Student: How does a binder grip a site where exposed aromatic and other greasy side chains lie among charges and open backbone groups?

Tutor: It has to cover the greasy parts while leaving polar groups with partners. Here the target is the catalytic subunit of molybdopterin synthase from Alphaproteobacteria, and the binder is a 94-residue miniprotein. Every structure and outcome we discuss is computed, not measured.

Student: The target sequence is: MAVRVVSALFDPAVEMGAFAAKNARSGAVASFLGHVRDEAGAVEAMTLEHYPGMTEKELTCRETEARQRWDLADVLILHRVGRLLPGEPIVLVQCASAHRKDALEACTFLIDTLKTSAPFWKQEERHDGARWVEAKPEDAARAKEWD

The starting binder is: DEEERRWDRAFVALGRRQARRLGLSDEQADRYVRAVIRAIAETPPESGASVYDFEVDGVPYRTEPTQDMAEAARRIWAASGGDDRSIDLSRYLV

Predicted starting complex, target first:
Amino acid sequence: MAVRVVSALFDPAVEMGAFAAKNARSGAVASFLGHVRDEAGAVEAMTLEHYPGMTEKELTCRETEARQRWDLADVLILHRVGRLLPGEPIVLVQCASAHRKDALEACTFLIDTLKTSAPFWKQEERHDGARWVEAKPEDAARAKEWD
Amino acid sequence: DEEERRWDRAFVALGRRQARRLGLSDEQADRYVRAVIRAIAETPPESGASVYDFEVDGVPYRTEPTQDMAEAARRIWAASGGDDRSIDLSRYLV
């Protein structure tokens, strides 16, 4: 199953190991692992919305395009949604091919198209300007949630 | 066309869901979605911008929809005649 959109945290080492084992006959595996960025501690969390069904369909279309253009043995597009914390993995894209150029180029293509074509919508919770929009009191001072 | 309508409905649905995760009331969520649409529409598409800053009720927000989601917002804006208060969000509900 090439496209997986999940809310739960995944372990990149486990996913990459499984993909490499499944594709041990391929000459090349290219992988991209994206994390939630932390802008010098300014980001408290990121919320990533997706449209169930449609998001998976659009990512599958992108996988189909990649397979039409490059000679690929296998593809994984694993993307998280929901509330993510800085440093957590958010996306893993993997491509296997007999040829390293195909694996690398297809992986790059898939990453680039995720940023433009999928129905994802990201919003950041920030300490400085938007932290009161998060209605979660983490300490005793309820009023701080509204600053 | 039908595909564009799907994207437009997805935009509104995701925007409202995002607002509700932030704890906004239904009325505030509508203002949130309208403000995002306005922020996107006021940004030239050729600029290449992917991050949009806006305010709702004096509170600042930052959002980063994908390019196709932003195009949906631009279609919704155009259909409204260019006024976020004139946007009929009910046209885009399931």

Each candidate edits the incumbent, the best binder so far. What about Gln67→Leu, in helix 3? The glutamine rests against target Thr116, and their backbones hydrogen-bond.

Tutor: The calculation favors it, so it becomes the incumbent. Leucine still lies against Thr116, and binder Trp7 gains contact with target Ser117. A nonpolar side chain may suit threonine's methyl group better.

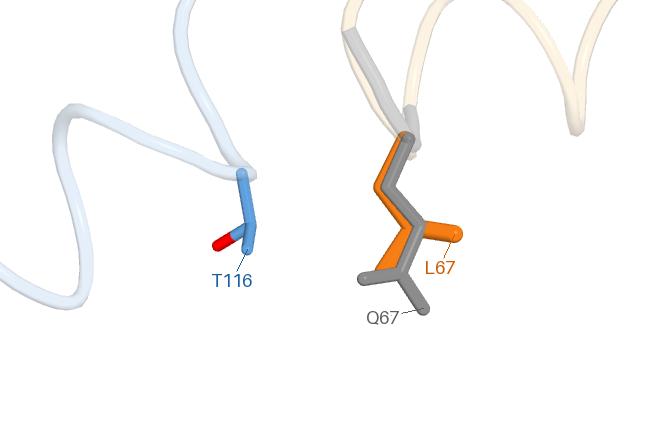
Gln67→Leu beside target Thr116, with the old side chain gray, the new one orange and target residues blue. Each close-up shows one of several predicted models, with close polar atoms joined by dashes; some don't hold up in repeat predictions, and the text doesn't count them.

Student: And Thr66→Ile? This loop threonine touches target Phe120 and hydrogen-bonds to the backbone there and at Ala118.

Tutor: The predicted effect is strongly negative, and no reliable binding arrangement emerges. Isoleucine lacks the hydroxyl, probably leaving target backbone groups unpartnered.

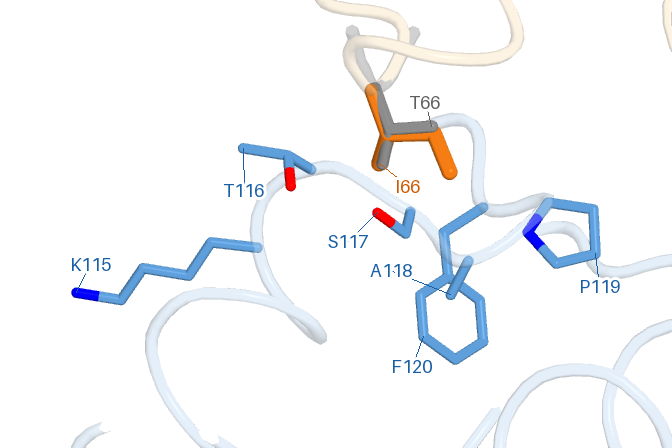
Thr66→Ile, laid onto the earlier pose, beside target residues Lys115 through Phe120.

Student: Pro65→Phe changes the neighboring loop residue, which leans on target Trp121.

Tutor: It far outperforms the incumbent in silico and replaces it. Phenylalanine also meets Trp121, plausibly covering more of its ring. Binder Gln18 gains hydrogen bonds to the target backbone, while binder Thr63 loses its bonds to target Trp121 and Gln123.

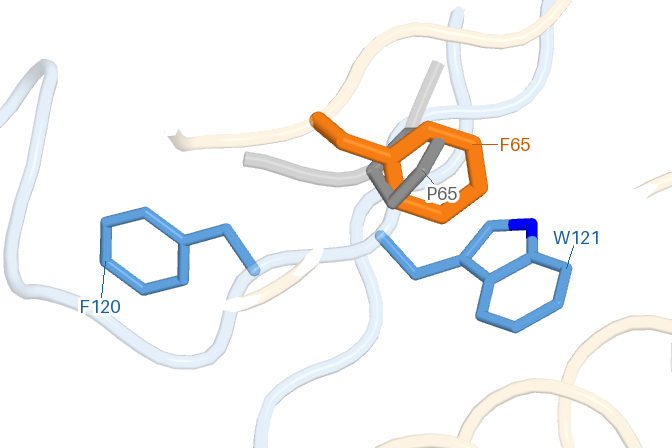
Pro65→Phe near target Phe120 and Trp121.

Student: What of Gln18→Tyr, in helix 1? The glutamine hydrogen-bonds to target Thr47 and the Trp121 backbone, and touches Glu49.

Tutor: That is expected to be a much weaker binder. Tyrosine contacts target Thr47, Trp121 and Gln123 without hydrogen bonds, suggesting that bulk cannot replace an amide that both donates and accepts.

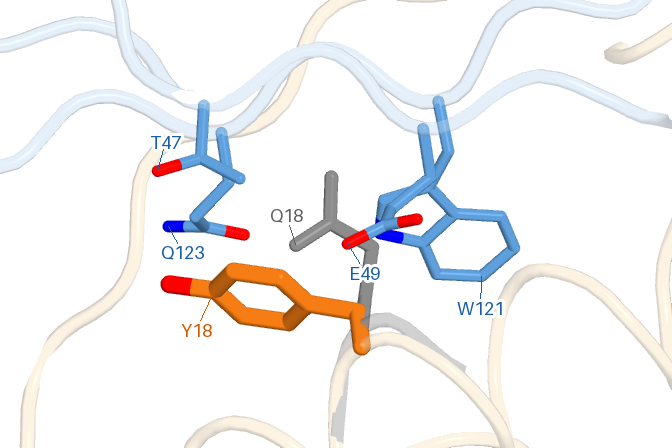
Gln18→Tyr among target Thr47, Glu49, Trp121 and Gln123.

Student: How does Thr66→Met fare? Threonine now touches target Lys115, Thr116, Ala118 and Phe120, bonding to the Ala118 backbone.

Tutor: It underperforms in silico. Methionine keeps only Lys115 and Thr116. As with isoleucine, the missing hydroxyl is a likely cause.

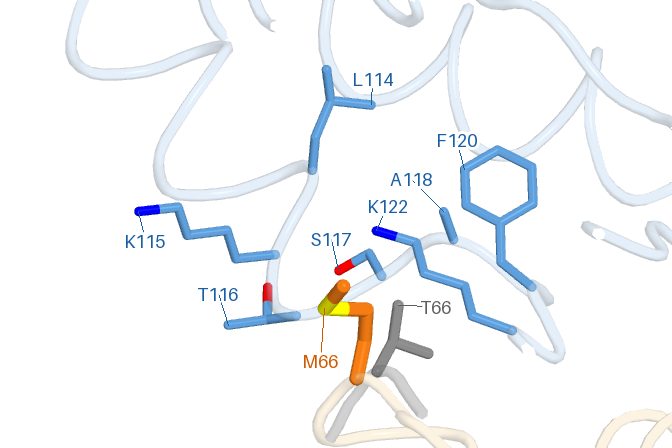
Thr66→Met near target Lys115, Thr116, Ala118 and Phe120.

Student: Consider Leu14→Phe. This helix 1 leucine nestles among target Glu49, His50, Tyr51 and Trp121.

Tutor: The calculation heavily disfavors it and settles on no trustworthy complex. The space may be too tight for a larger side chain.

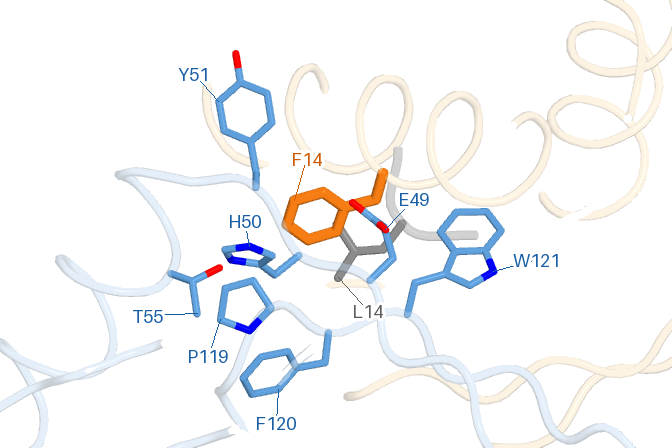
Leu14→Phe amid target Glu49, His50, Tyr51 and Trp121.

Student: A turn earlier, Ala10 sits against target Tyr51 and Met54. What does Ala10→Tyr do?

Tutor: Its predicted effect is sharply negative. Tyrosine keeps those partners, but binder Arg6 loses target Met54 and binder Trp7 loses target Ala118. Perhaps the ring props the helix away.

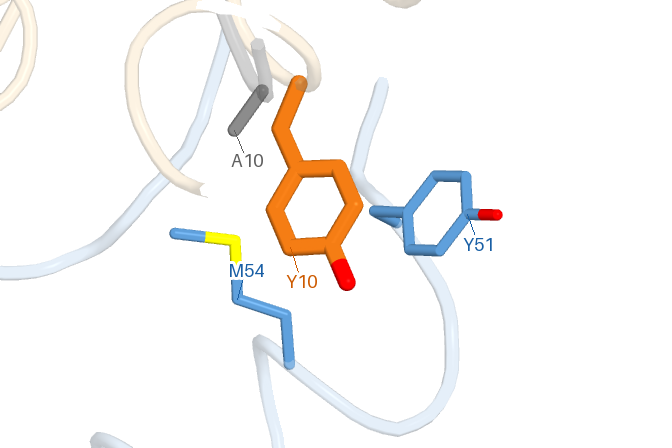
Ala10→Tyr against target Tyr51 and Met54.

Student: And Glu64→Pro, in strand 2? The glutamate forms a salt bridge with target Arg37 and pairs its backbone with that of target Lys122.

Tutor: Expect a far weaker binder. Proline still touches Lys122, but both bonds vanish, as do binder Arg62's links to target Glu39 and Glu124. With no charge or backbone NH, proline probably unzips the strand pairing.

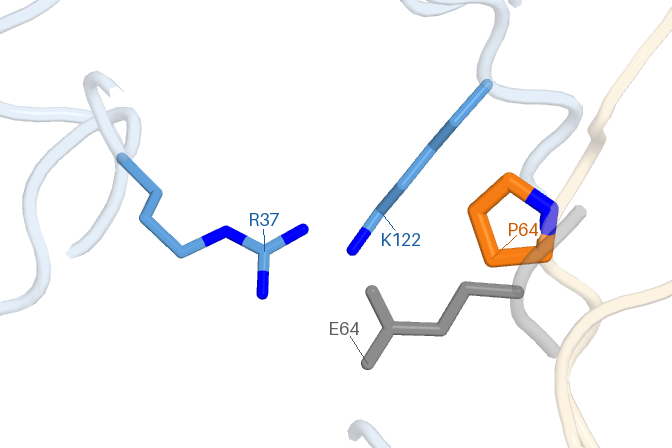
Glu64→Pro near target Arg37 and Lys122.

Student: Phe11→Leu alters a helix 1 residue lying on target Trp121.

Tutor: In silico it underperforms badly. Leucine still reaches Trp121, but binder Met69 no longer does. The broader aromatic ring may hold this nonpolar cluster together.

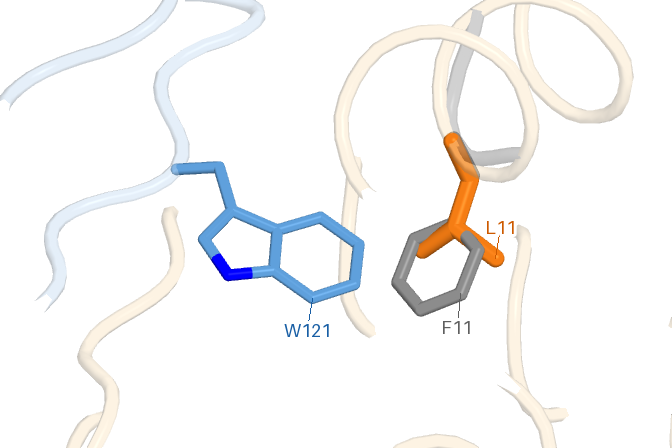
Phe11→Leu beside target Trp121.

Student: What about Trp7→His, also in helix 1? Tryptophan spans target Met54, Glu58, Ser117, Ala118 and Pro119.

Tutor: It is strongly disfavored by the calculation. Histidine retains only Met54, and binder Arg6, Thr66 and Met69 lose contacts too. The smaller, more polar ring seems unable to bridge the target's helix and loop.

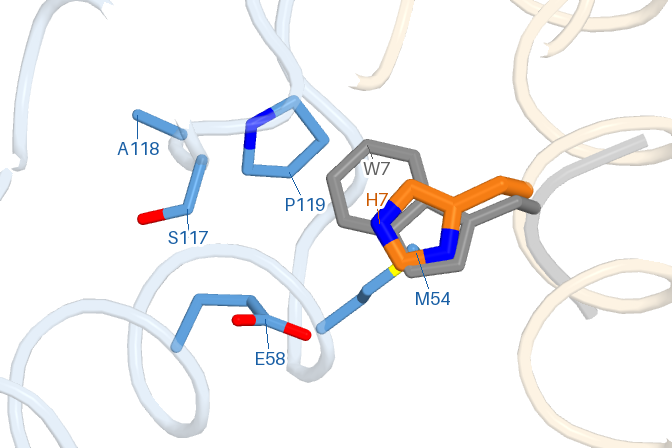
Trp7→His near target Met54, Glu58, Ser117, Ala118 and Pro119.

Student: Thr63, in strand 2, only grazes target Trp121, Lys122 and Gln123. How about Thr63→Glu?

Tutor: The predicted effect is negative. Glutamate hydrogen-bonds to Trp121 and Gln123, yet binder Arg62 loses its backbone bond to Gln123, and binder Arg21 packs less against target Glu49. The new bonds may not repay the cost of partly burying a charge.

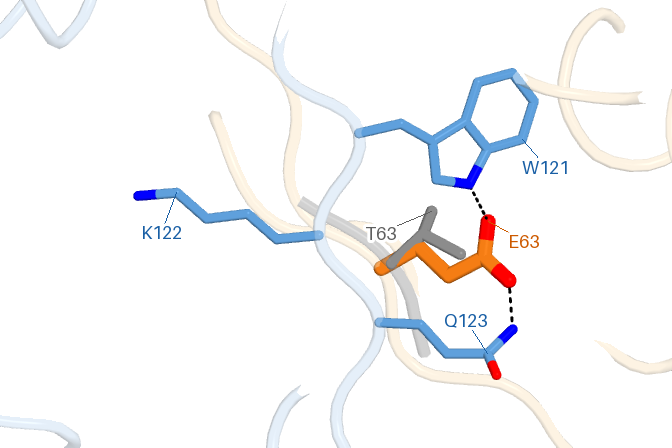
Thr63→Glu beside target Trp121, Lys122 and Gln123.

Student: And Phe65→Trp, where phenylalanine rests on target Trp121?

Tutor: The incumbent outperforms it by a wide margin in silico. No dependable pose appears. Presumably phenylalanine fills a space that proline underfills and tryptophan overfills.

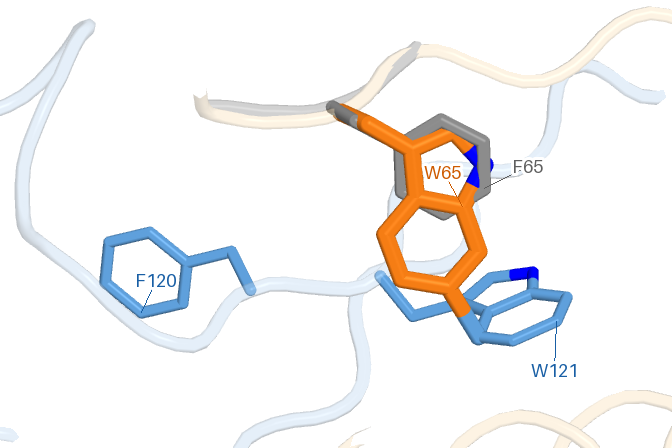
Phe65→Trp near target Phe120 and Trp121.

Student: What does Leu67→Phe give? Leucine touches target Thr116, and its backbone bonds to that of target Lys115.

Tutor: The calculation rates them about equal, so leucine stays. Phenylalanine keeps those contacts and adds a backbone bond to Thr116. Either nonpolar side chain apparently serves.

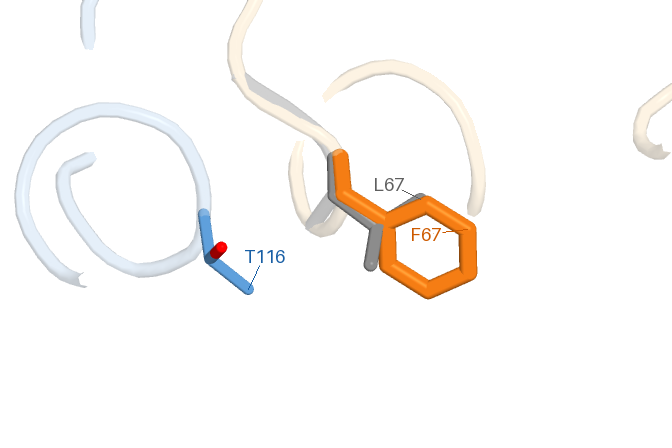
Leu67→Phe beside target Thr116.

Student: Leu24→His changes a loop residue with no lasting target contact.

Tutor: The predicted effect is roughly neutral, and the incumbent stands. Histidine also stays clear of the target, which may be why little changes, although binder Leu22 loses touch with target Gln123.

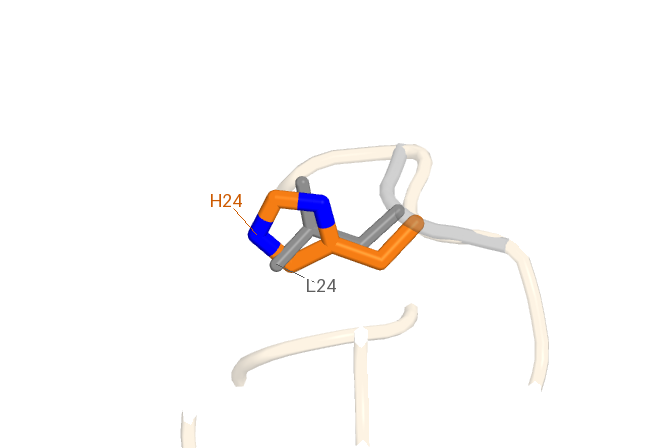
Leu24→His, with no target residue near enough to draw.

Student: And Val33→Ile, in helix 2? Valine has no consistent target contact either.

Tutor: It is expected to be a stronger binder and becomes the incumbent. Isoleucine makes no steady target contact, so the contacts don't explain the gain. Better packing inside the binder is one guess.

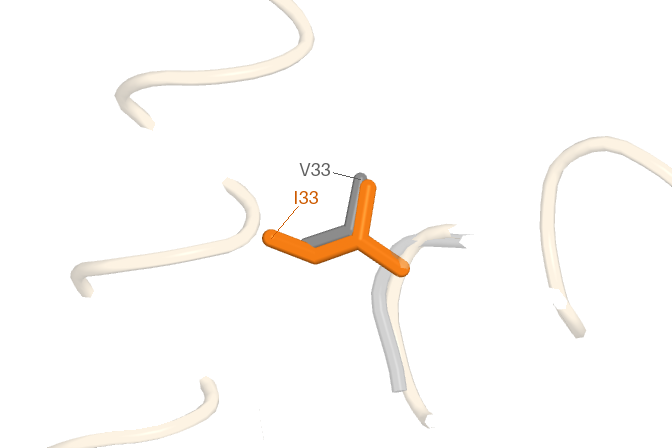
Val33→Ile, with no target residue close enough to show.

Student: How about Leu14→Arg? Leucine now contacts target Glu49, His50, Tyr51, Phe120 and Trp121.

Tutor: The calculation disfavors it by a long way. Arginine bonds to the backbone of target Pro119 but loses Glu49 and Phe120, while binder Trp7 slips off target Ser117 and Ala118. Like phenylalanine, it may be too large, and it brings charge into an aromatic pocket.

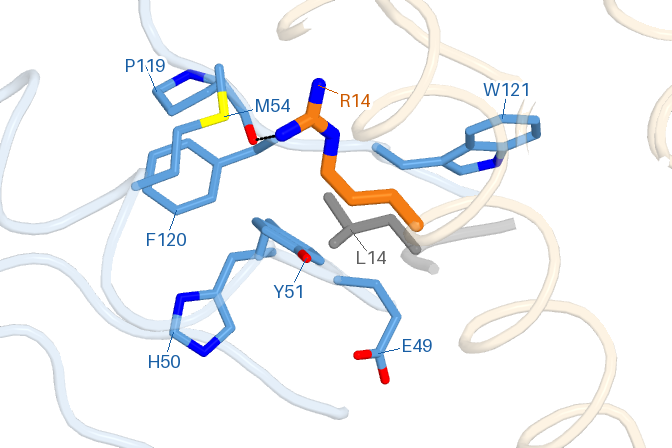
Leu14→Arg among target Glu49, His50, Tyr51, Pro119, Phe120 and Trp121.

Student: Which design comes out best?

Tutor: The one carrying Val33→Ile/Pro65→Phe/Gln67→Leu. It far outperforms the start in silico, with a confidently predicted interface. Its sequence is: DEEERRWDRAFVALGRRQARRLGLSDEQADRYIRAVIRAIAETPPESGASVYDFEVDGVPYRTEFTLDMAEAARRIWAASGGDDRSIDLSRYLV

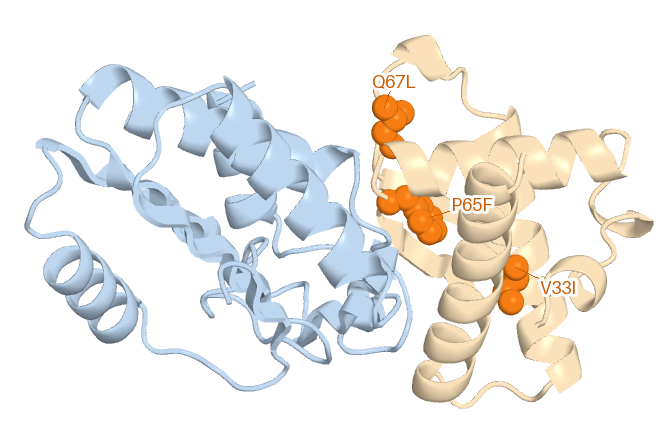
The whole final complex, with the target pale blue, the binder pale orange and the changed side chains as orange spheres.

Student: So what does this target want?

Tutor: The predictions favor closely fitted nonpolar cover around target Trp121: phenylalanine at binder positions 11 and 65, and leucine at 14. They favor binder Trp7 reaching from target Met54 to Pro119, a small residue at binder position 10, leucine or phenylalanine at 67, and isoleucine at 33, outside the interface.

They also favor precise polar partners for the target's backbone: binder Gln18's amide, Thr66's hydroxyl, and a strand that pairs through Arg62 and Glu64. At the rim, binder Arg17 and Arg21 meet target Glu49, though no edit tests them.

On these predictions, avoid oversized side chains at binder positions 10, 14 and 65, smaller ones at 7 and 11, charge at 14 or 63, proline in the pairing strand, and trading the hydrogen bonds at 18 or 66 for bulk.